The target is a bacterial SirA-like domain-containing protein.

Target sequence: MHDASTPVQNLAPDEVFDVRGETCPFPAMYSQRKLKKLPAGRVIEILIDHPPAAEETVPGICAEKNWPYHSVKEDGYWRIKVFKTHP

Starting nanobody, numbered sequentially along the chain: QVQLQESGGGLVQAGGSLRLSCAASGNIDEDIFMGWYRQAPGKEREFVAGIYDTVINYADSVKGRFTISRDNAKNTVYLQMNSLKPEDTAVYYCAAVDLLTREEYWGQGTQVTVSS

Co-folded model of the target and the binder:
Amino acid sequence: MHDASTPVQNLAPDEVFDVRGETCPFPAMYSQRKLKKLPAGRVIEILIDHPPAAEETVPGICAEKNWPYHSVKEDGYWRIKVFKTHP
Amino acid sequence: QVQLQESGGGLVQAGGSLRLSCAASGNIDEDIFMGWYRQAPGKEREFVAGIYDTVINYADSVKGRFTISRDNAKNTVYLQMNSLKPEDTAVYYCAAVDLLTREEYWGQGTQVTVSS
């Protein structure tokens, strides 16, 4: 169980979900479906190489739901950690 | 397996409208994305519009002119194409994707030709 007071970047992910190599619009669609189905209280790390999904879709969902997230740009992709604090 | 059947293509003058339909059969559940892609001669297949659950996405080139909708009872997706332009001329393919397994299913395509 993760501590809600710990910054999300310092939490260990419960799983890694890789959507690199997928074509538009599927990086966004797979990420949306995955976040919808993820149990509350879990931390997931999503790997995305599609800029609209990484810069707009996943952060937008997290902002709308008020789920903490932290994005790190790697070489050629983003690594986005999301703490699904509630449904 | 999912099977897709497109209909509604044809020849239309610029400024006109067409409505495409895509009926899905087989193992359909709530995790299925459905959408439309198109391919003009000599070009790569490109995304047009898609729907999953309540979320709809459009390519920028068709926003405001095309509308996607879904009849869940019939497992059918529609693409209403208004204000058609010659550059919309392409073969339009229906696609279904199981977002859990990432299995992709494609129709045979329907030709849309927009004349000046």
């Amino acid at each position: 169980m993760h501590d809600a007071s710990t910054p999300v970047q310092n939490l260990a992910p419960d799983e890694v979900f890789d959507v690199r190599g997928e074509t538009c619009p599927f990086p966004a669609m797979y990420s949306q479906r995955k976040l919808k189905k993820l149990p509350a209280g879990r931390v997931i790390e999503i790997l995305i190489d599609h800029p609209p999904a990484a810069e707009e879709t996943v952060p937008g969902i997290c902002a709308e739901k008020n789920w903490p997230y932290h994005s790190v740009k790697e070489d050629g992709y983003w690594r986005i950690k999301v703490f699904k604090t509630h449904p | 397996q999912v099977q897709l059947q497109e209909s509604g293509g044809g020849l239309v003058q610029a400024g006109g409208s067409l409505r495409l339909s895509c009926a899905a059969s087989g193992n359909i559940d709530e995790d299925i994305f459905m959408g439309w892609y198109r391919q003009a001669p000599g070009k790569e297949r490109e995304f047009v519009a898609g729907i999953y659950d309540t979320v709809i996405n459009y390519a920028d080139s068709v926003k405001g002119r095309f509308t996607i909708s879904r009849d869940n009872a019939k497992n059918t997706v529609y693409l209403q194409m208004n204000s058609l332009k010659p550059e919309d001329t392409a073969v339009y393919y229906c696609a279904a994707v199981d977002l859990l397994t990432r299995e992709e299913y494609w129709g045979q395509g329907t030709q849309v030709t927009v004349s000046s």

All structures and binding outcomes here are computed predictions, and none has been measured.

True or false: the binder replacements D53→Y and L100→W strengthen predicted binding. In the starting design, our first baseline, D53 forms a salt bridge with target K36, and L100 rests against target R33.

Prediction: False; binding gets weaker, and the pair is dropped. The variant has no reliable pose. Tyrosine cannot supply the negative charge that pairs with lysine, though the bulky tryptophan may also contribute.

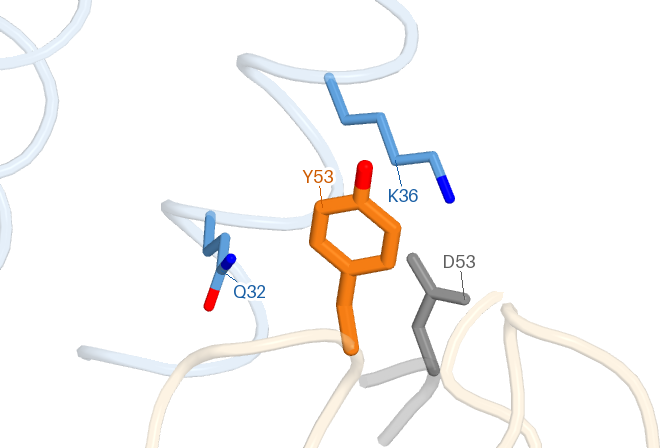
Binder D53→Y near target Q32 and K36, with the old side chain gray, the new one orange and target residues blue. Here and below, any dashes link polar atoms that lie close in one sampled model; only those that persist from model to model count as bonds in the text.

How does Y52→Q with L99→D look for binding? Binder Y52 lies against target R33, while L99 contacts target M29, Y30 and R33.

Prediction: Poor; binding deteriorates, so the baseline stands. The new contacts are uncertain, but aspartate plausibly makes a bad substitute for leucine, since tucking a charge against methionine and tyrosine means stripping away its water.

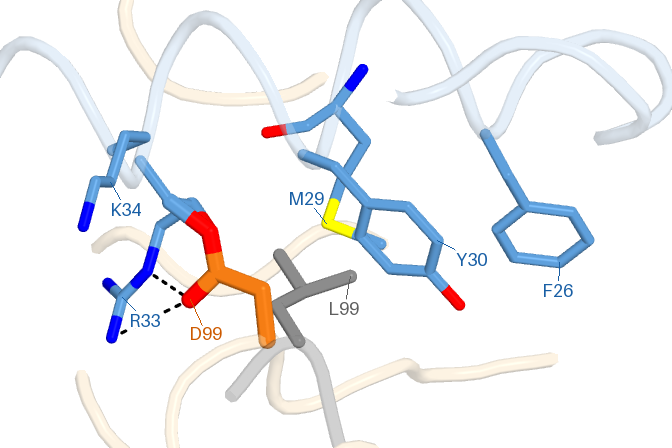
Binder L99→D among target F26, M29, Y30 and R33.

Would you rate V97→W with L99→T as positive, negative or null for affinity? Binder V97 touches target F26 and Y30, next to where L99 meets target M29, Y30 and R33.

Prediction: Negative, most likely, and neither is kept. No dependable pose emerges. Tryptophan may crowd the target's aromatic rings, while the shorter, more polar threonine may cover less of the patch.

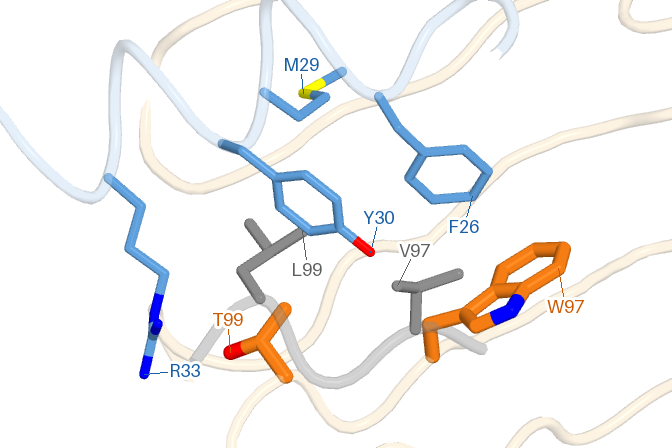
Binder V97→W and L99→T beside target F26, M29, Y30 and R33.

True or false: F33→Y with L99→A tightens modelled binding. Binder F33 sits on target P25, F26 and M29, and L99 on target M29, Y30 and R33.

Prediction: False; binding weakens, and the baseline holds. With the pose unresolved, we can only infer that an added hydroxyl is unwelcome on this nonpolar surface, or that alanine is too short to replace leucine.

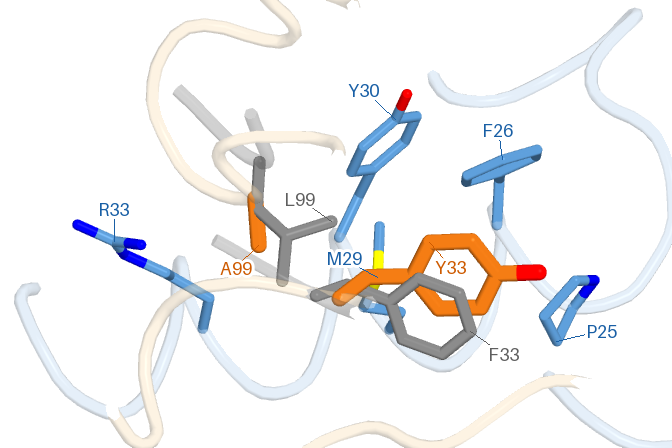
Binder F33→Y and L99→A with target P25, F26, M29, Y30 and R33.

How do Y52→F and L100→I look for binding? Both original binder residues lean on target R33.

Prediction: Poor; binding declines, and both are discarded. These are conservative replacements, removing a hydroxyl and moving a branch point, yet the variant cannot be placed with confidence. The contacts offer no explanation.

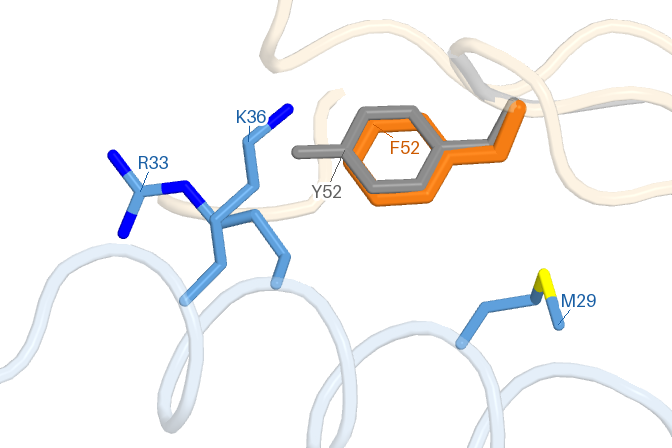
Binder Y52→F, laid onto the baseline pose, near target M29, R33 and K36.

Is L99→Y with R102→I positive, negative or null for affinity? Binder L99 contacts target M29, Y30 and R33. Binder R102 makes a salt bridge to target E22, a hydrogen bond to the backbone of target D18, and a contact with target Y30.

Prediction: Negative, most likely, leaving the baseline as it is. The pose is uncertain. Isoleucine cannot make arginine's polar bonds, and tyrosine may be too large for leucine's place.

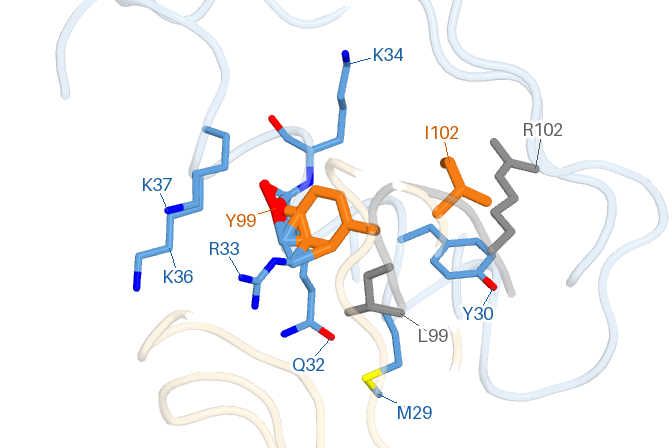
Binder L99→Y and R102→I, with target residues including M29, Y30 and R33.

True or false: L99→Y strengthens predicted binding when paired with R102→N. Again, binder L99 starts on target M29, Y30 and R33, and binder R102 on target D18, E22 and Y30.

Prediction: False; binding gets weaker, and the pair is set aside without a trustworthy pose. A polar and a nonpolar residue at 102 give the same result, which casts suspicion on the shared L99→Y without isolating it.

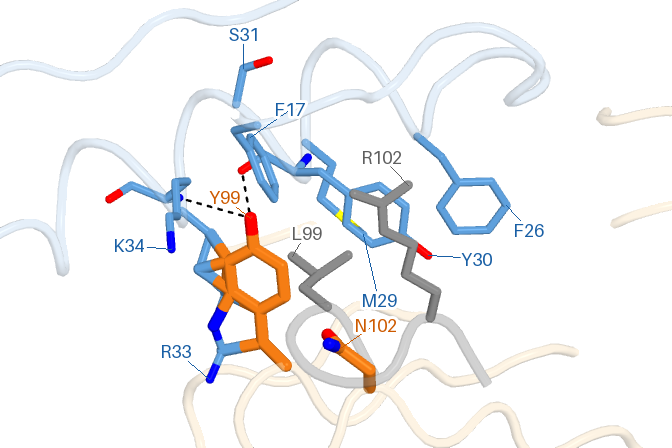
Binder L99→Y and R102→N, with target residues including F26, M29, Y30 and R33.

How does N57→E with R102→G look for binding? Binder N57 only grazes target M29, whereas R102 has its salt bridge to target E22 and its contacts with target D18 and Y30.

Prediction: Promising; binding improves greatly, and this becomes the baseline. Binder E57 lies along target P25, A28 and M29 and hydrogen-bonds to target T57, while G102 makes no lasting contact. In the binder's CDR2 loop, Y52 and D53 now reach target Q32, and V55 meets target M29. Binder Y37 and V97 lose their packing on target F26 and Y30, respectively.

Glutamate's extra reach may help seat CDR2, or removing arginine may let the binder shift; this round cannot separate the two. Either way, the R102 salt bridge appears dispensable.

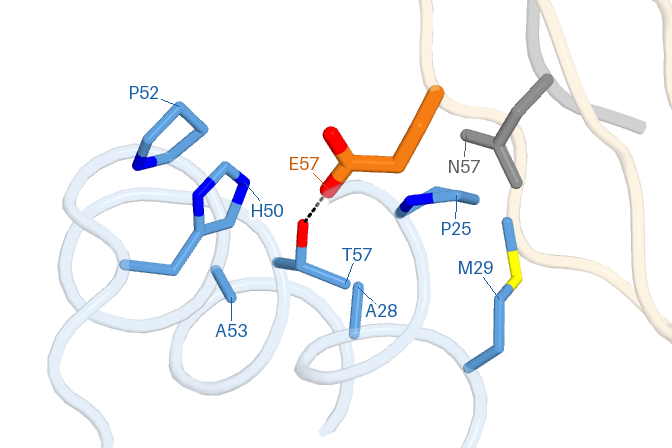
Binder N57→E near target P25, A28, M29, H50 and T57.

Would you rate V55→W with L100→T as positive, negative or null for affinity? Binder V55 nestles among target M29, Q32, T57 and I61, and L100 touches target R33.

Prediction: Strongly negative, most likely, so neither carries forward. W55 keeps the same neighbors, T100 hydrogen-bonds to target R33, and binder D31 gains packing there. However, binder E30 loses its salt bridge to target K37, D53 its hydrogen bond to target Q32, and L99 its contact with target M29. The large ring may wedge the surrounding interface out of position.

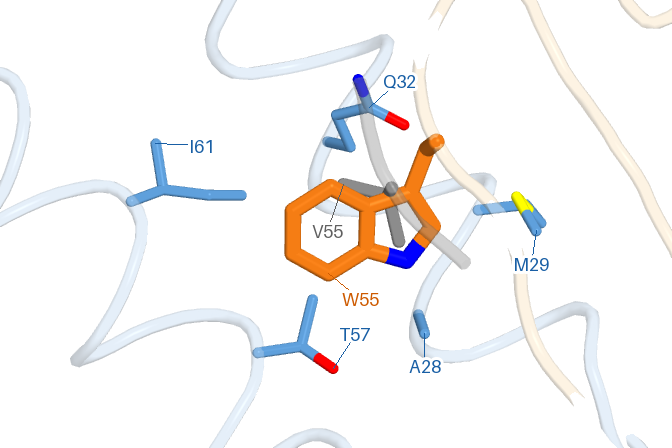
Binder V55→W among target M29, Q32, T57 and I61.

True or false: D31→L with I56→R strengthens computed binding. Binder D31 forms a salt bridge with target R33, while I56 just brushes target M29.

Prediction: False; binding gets much weaker, and the baseline stays. No clear pose is found. Removing a negative charge and adding a positive one probably both work against a target helix that displays R33, K36 and K37.

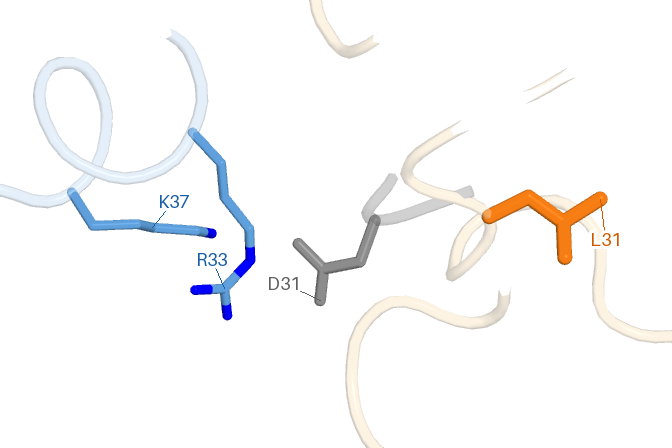
Binder D31→L, laid onto the baseline pose, beside target R33 and K37.

How do F33→W and V55→W look for binding? Binder F33 covers target P25, F26 and M29, and V55 contacts target M29, Q32, T57 and I61.

Prediction: Very poor; binding deteriorates sharply, and both are dropped. The pose is unreliable, but two enlarged side chains around target M29 could well overcrowd it. V55→W now features in two large losses, which suggests limited room at that position.

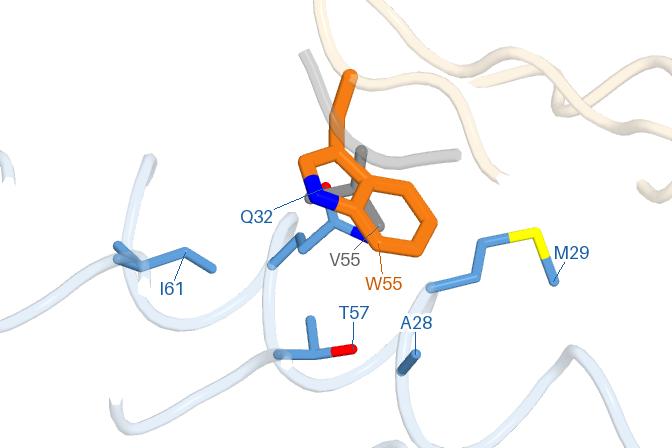
Binder V55→W with target A28, M29, Q32, T57 and I61.

Is Y52→S with L100→I positive, negative or null for affinity? Binder Y52 now spans target M29, Q32 and R33, and L100 rests on target R33.

Prediction: Strongly negative, most likely, and the baseline is retained. I100 still contacts target R33, but S52 reaches only target M29. The likeliest cost is the missing ring, whose broad face can lie against long side chains such as glutamine and arginine.

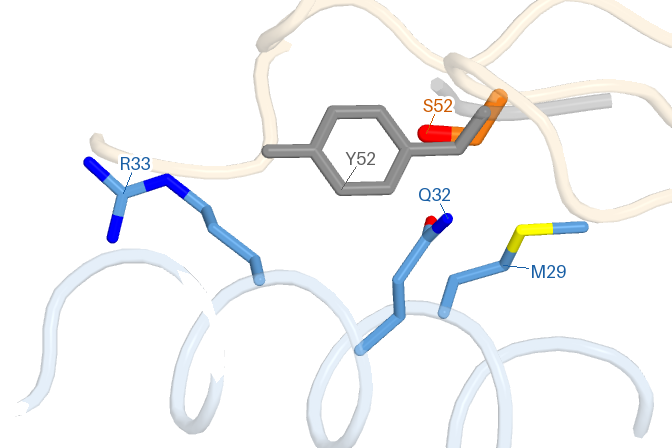
Binder Y52→S beside target M29, Q32 and R33.

True or false: I51→E with L100→S strengthens predicted binding. Binder I51 has only a glancing contact with target M29, while L100 lies against target R33.

Prediction: True; binding improves, and both enter the baseline. E51 remains at the fringe of target M29, and S100 hardly reaches target R33. These contacts do not explain the gain, though they suggest that leucine's packing at 100 is not essential.

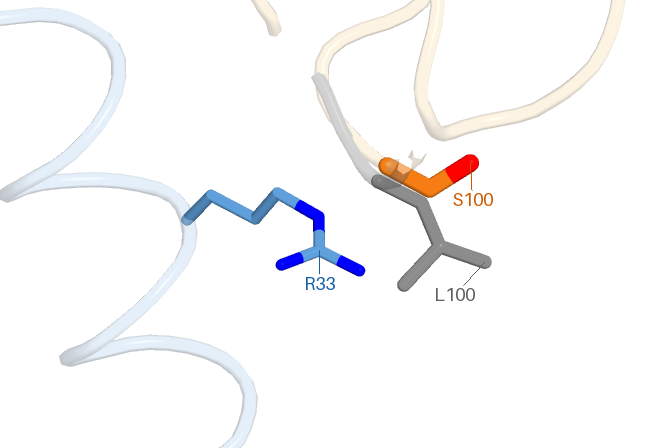
Binder L100→S next to target R33.

How does L99→G with S100→K look for binding? Binder L99 now fits against target F26, M29, Y30 and R33, while S100 skims target R33.

Prediction: Very poor; binding falls steeply, and the pair is discarded. K100 settles on target R33, but G99 scarcely touches the patch. Binder F33 loses target F26 and M29, and binder E30 loses target K37, although binder Y37, V97 and E104 pick up contacts. Removing leucine probably leaves a gap that disturbs the neighboring packing.

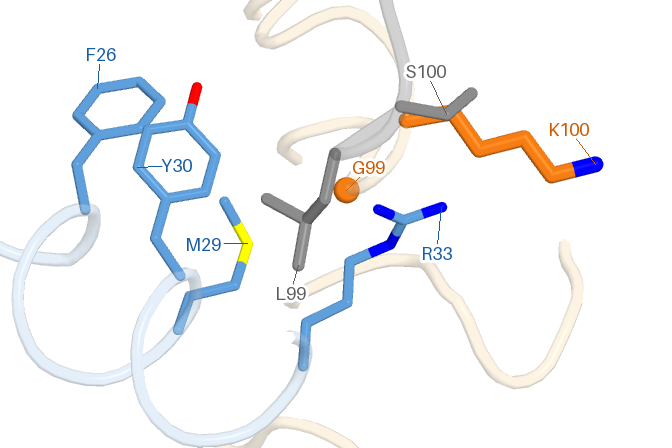
Binder L99→G and S100→K with target F26, M29, Y30 and R33.

Would you rate D31→Y with G50→S as positive, negative or null for affinity? Binder D31 forms salt bridges with target R33 and K37, and G50 lies at the edge of target M29.

Prediction: Strongly negative, most likely, so the baseline stands. There is no convincing pose to inspect. As with D31→L, losing the carboxylate is a plausible cause, although serine may also need space that glycine does not.

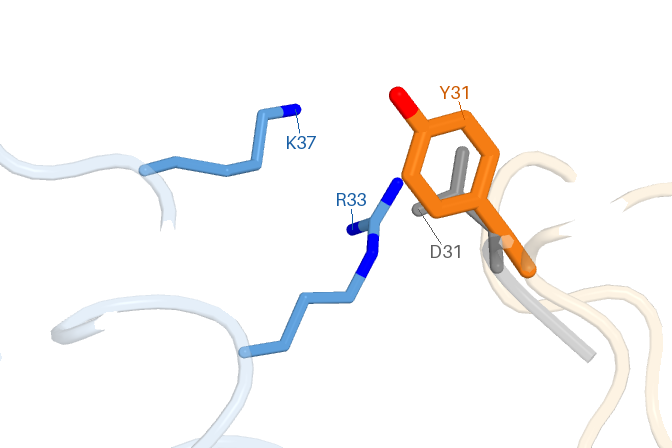
Binder D31→Y near target R33 and K37.

True or false: D29→T with E51→I strengthens modelled binding. Binder D29 has no stable contact with the target, and E51, which would revert to its starting identity, only brushes target M29.

Prediction: True; binding improves, giving a new baseline. T29 still makes no stable contact, and I51 stays marginal. Elsewhere, binder T54 gains a hydrogen bond to target Q32, while binder E57 lets go of target A28, M29 and T57. The effect may be indirect, through loop shape. Since position 51 changes in opposite directions in two favorable rounds, neither residue there can claim the credit.

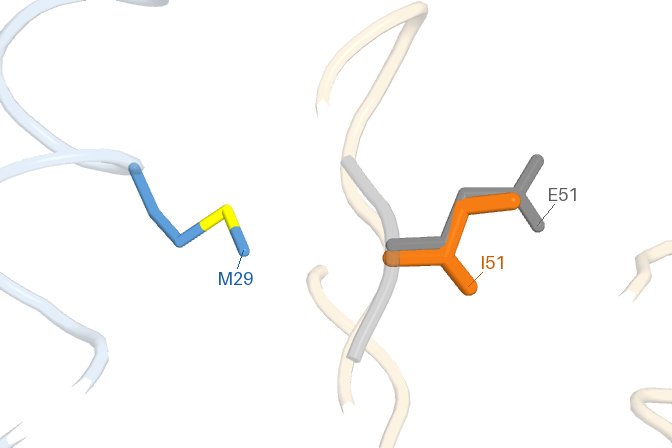
Binder E51→I beside target M29.

How do G50→L and E57→W look for binding? Binder G50 grazes target M29, while E57 now rests on target P25 and H50 and hydrogen-bonds to that histidine.

Prediction: Very poor; binding deteriorates markedly, and neither is kept. The variant has no well-defined pose. Both replacements add considerable bulk, and tryptophan cannot accept a hydrogen bond as glutamate does, so crowding or lost polar pairing may be responsible.

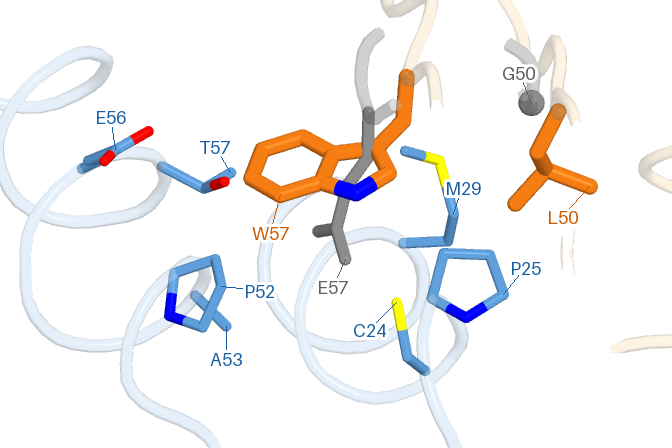
Binder G50→L and E57→W, with target residues including P25, M29, P52 and T57.

The best design overall carries D29→T, N57→E, L100→S and R102→G. It is predicted to bind far better than the start, with a confidently modelled interface.

Final sequence: QVQLQESGGGLVQAGGSLRLSCAASGNITEDIFMGWYRQAPGKEREFVAGIYDTVIEYADSVKGRFTISRDNAKNTVYLQMNSLKPEDTAVYYCAAVDLSTGEEYWGQGTQVTVSS

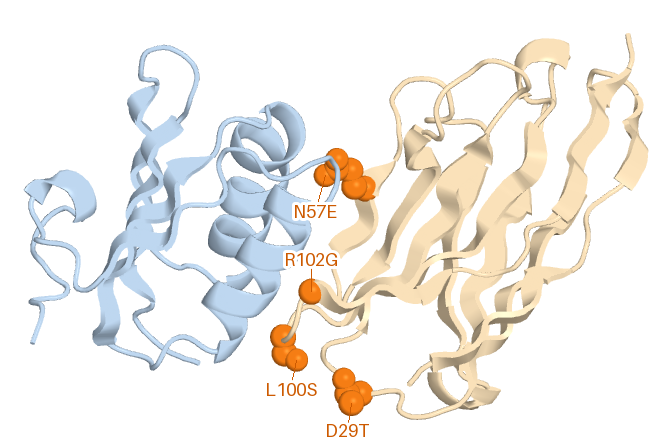
The final complex, with the target pale blue, the binder pale orange and side chains that differ from the start as orange spheres.

What, then, does this target want from a binder? The predictions favor closely fitted nonpolar side chains over target P25, F26, M29 and Y30. Binder F33, V97 and L99 cover that surface, with framework F47 on target C24 and P25, and V55 between target M29 and I61. Leucine at 99 looks especially worth keeping: every round that replaces it fares worse, though always alongside a second replacement.

Around that core, the predictions favor acidic and polar partners. Binder D31 pairs with target R33 and K37, D53 with target K36, and E57 with target H50. Binder D53 and T54 hydrogen-bond to target Q32, while the ring of Y52 spans target M29, Q32 and R33. Small residues suffice at binder positions 100 and 102.

The computed outcomes argue against removing the binder's charges at 31 and 53, replacing its tyrosine at 52, or putting tryptophan at 33, 55, 57 or 97. Each of those cautions is an inference from paired replacements.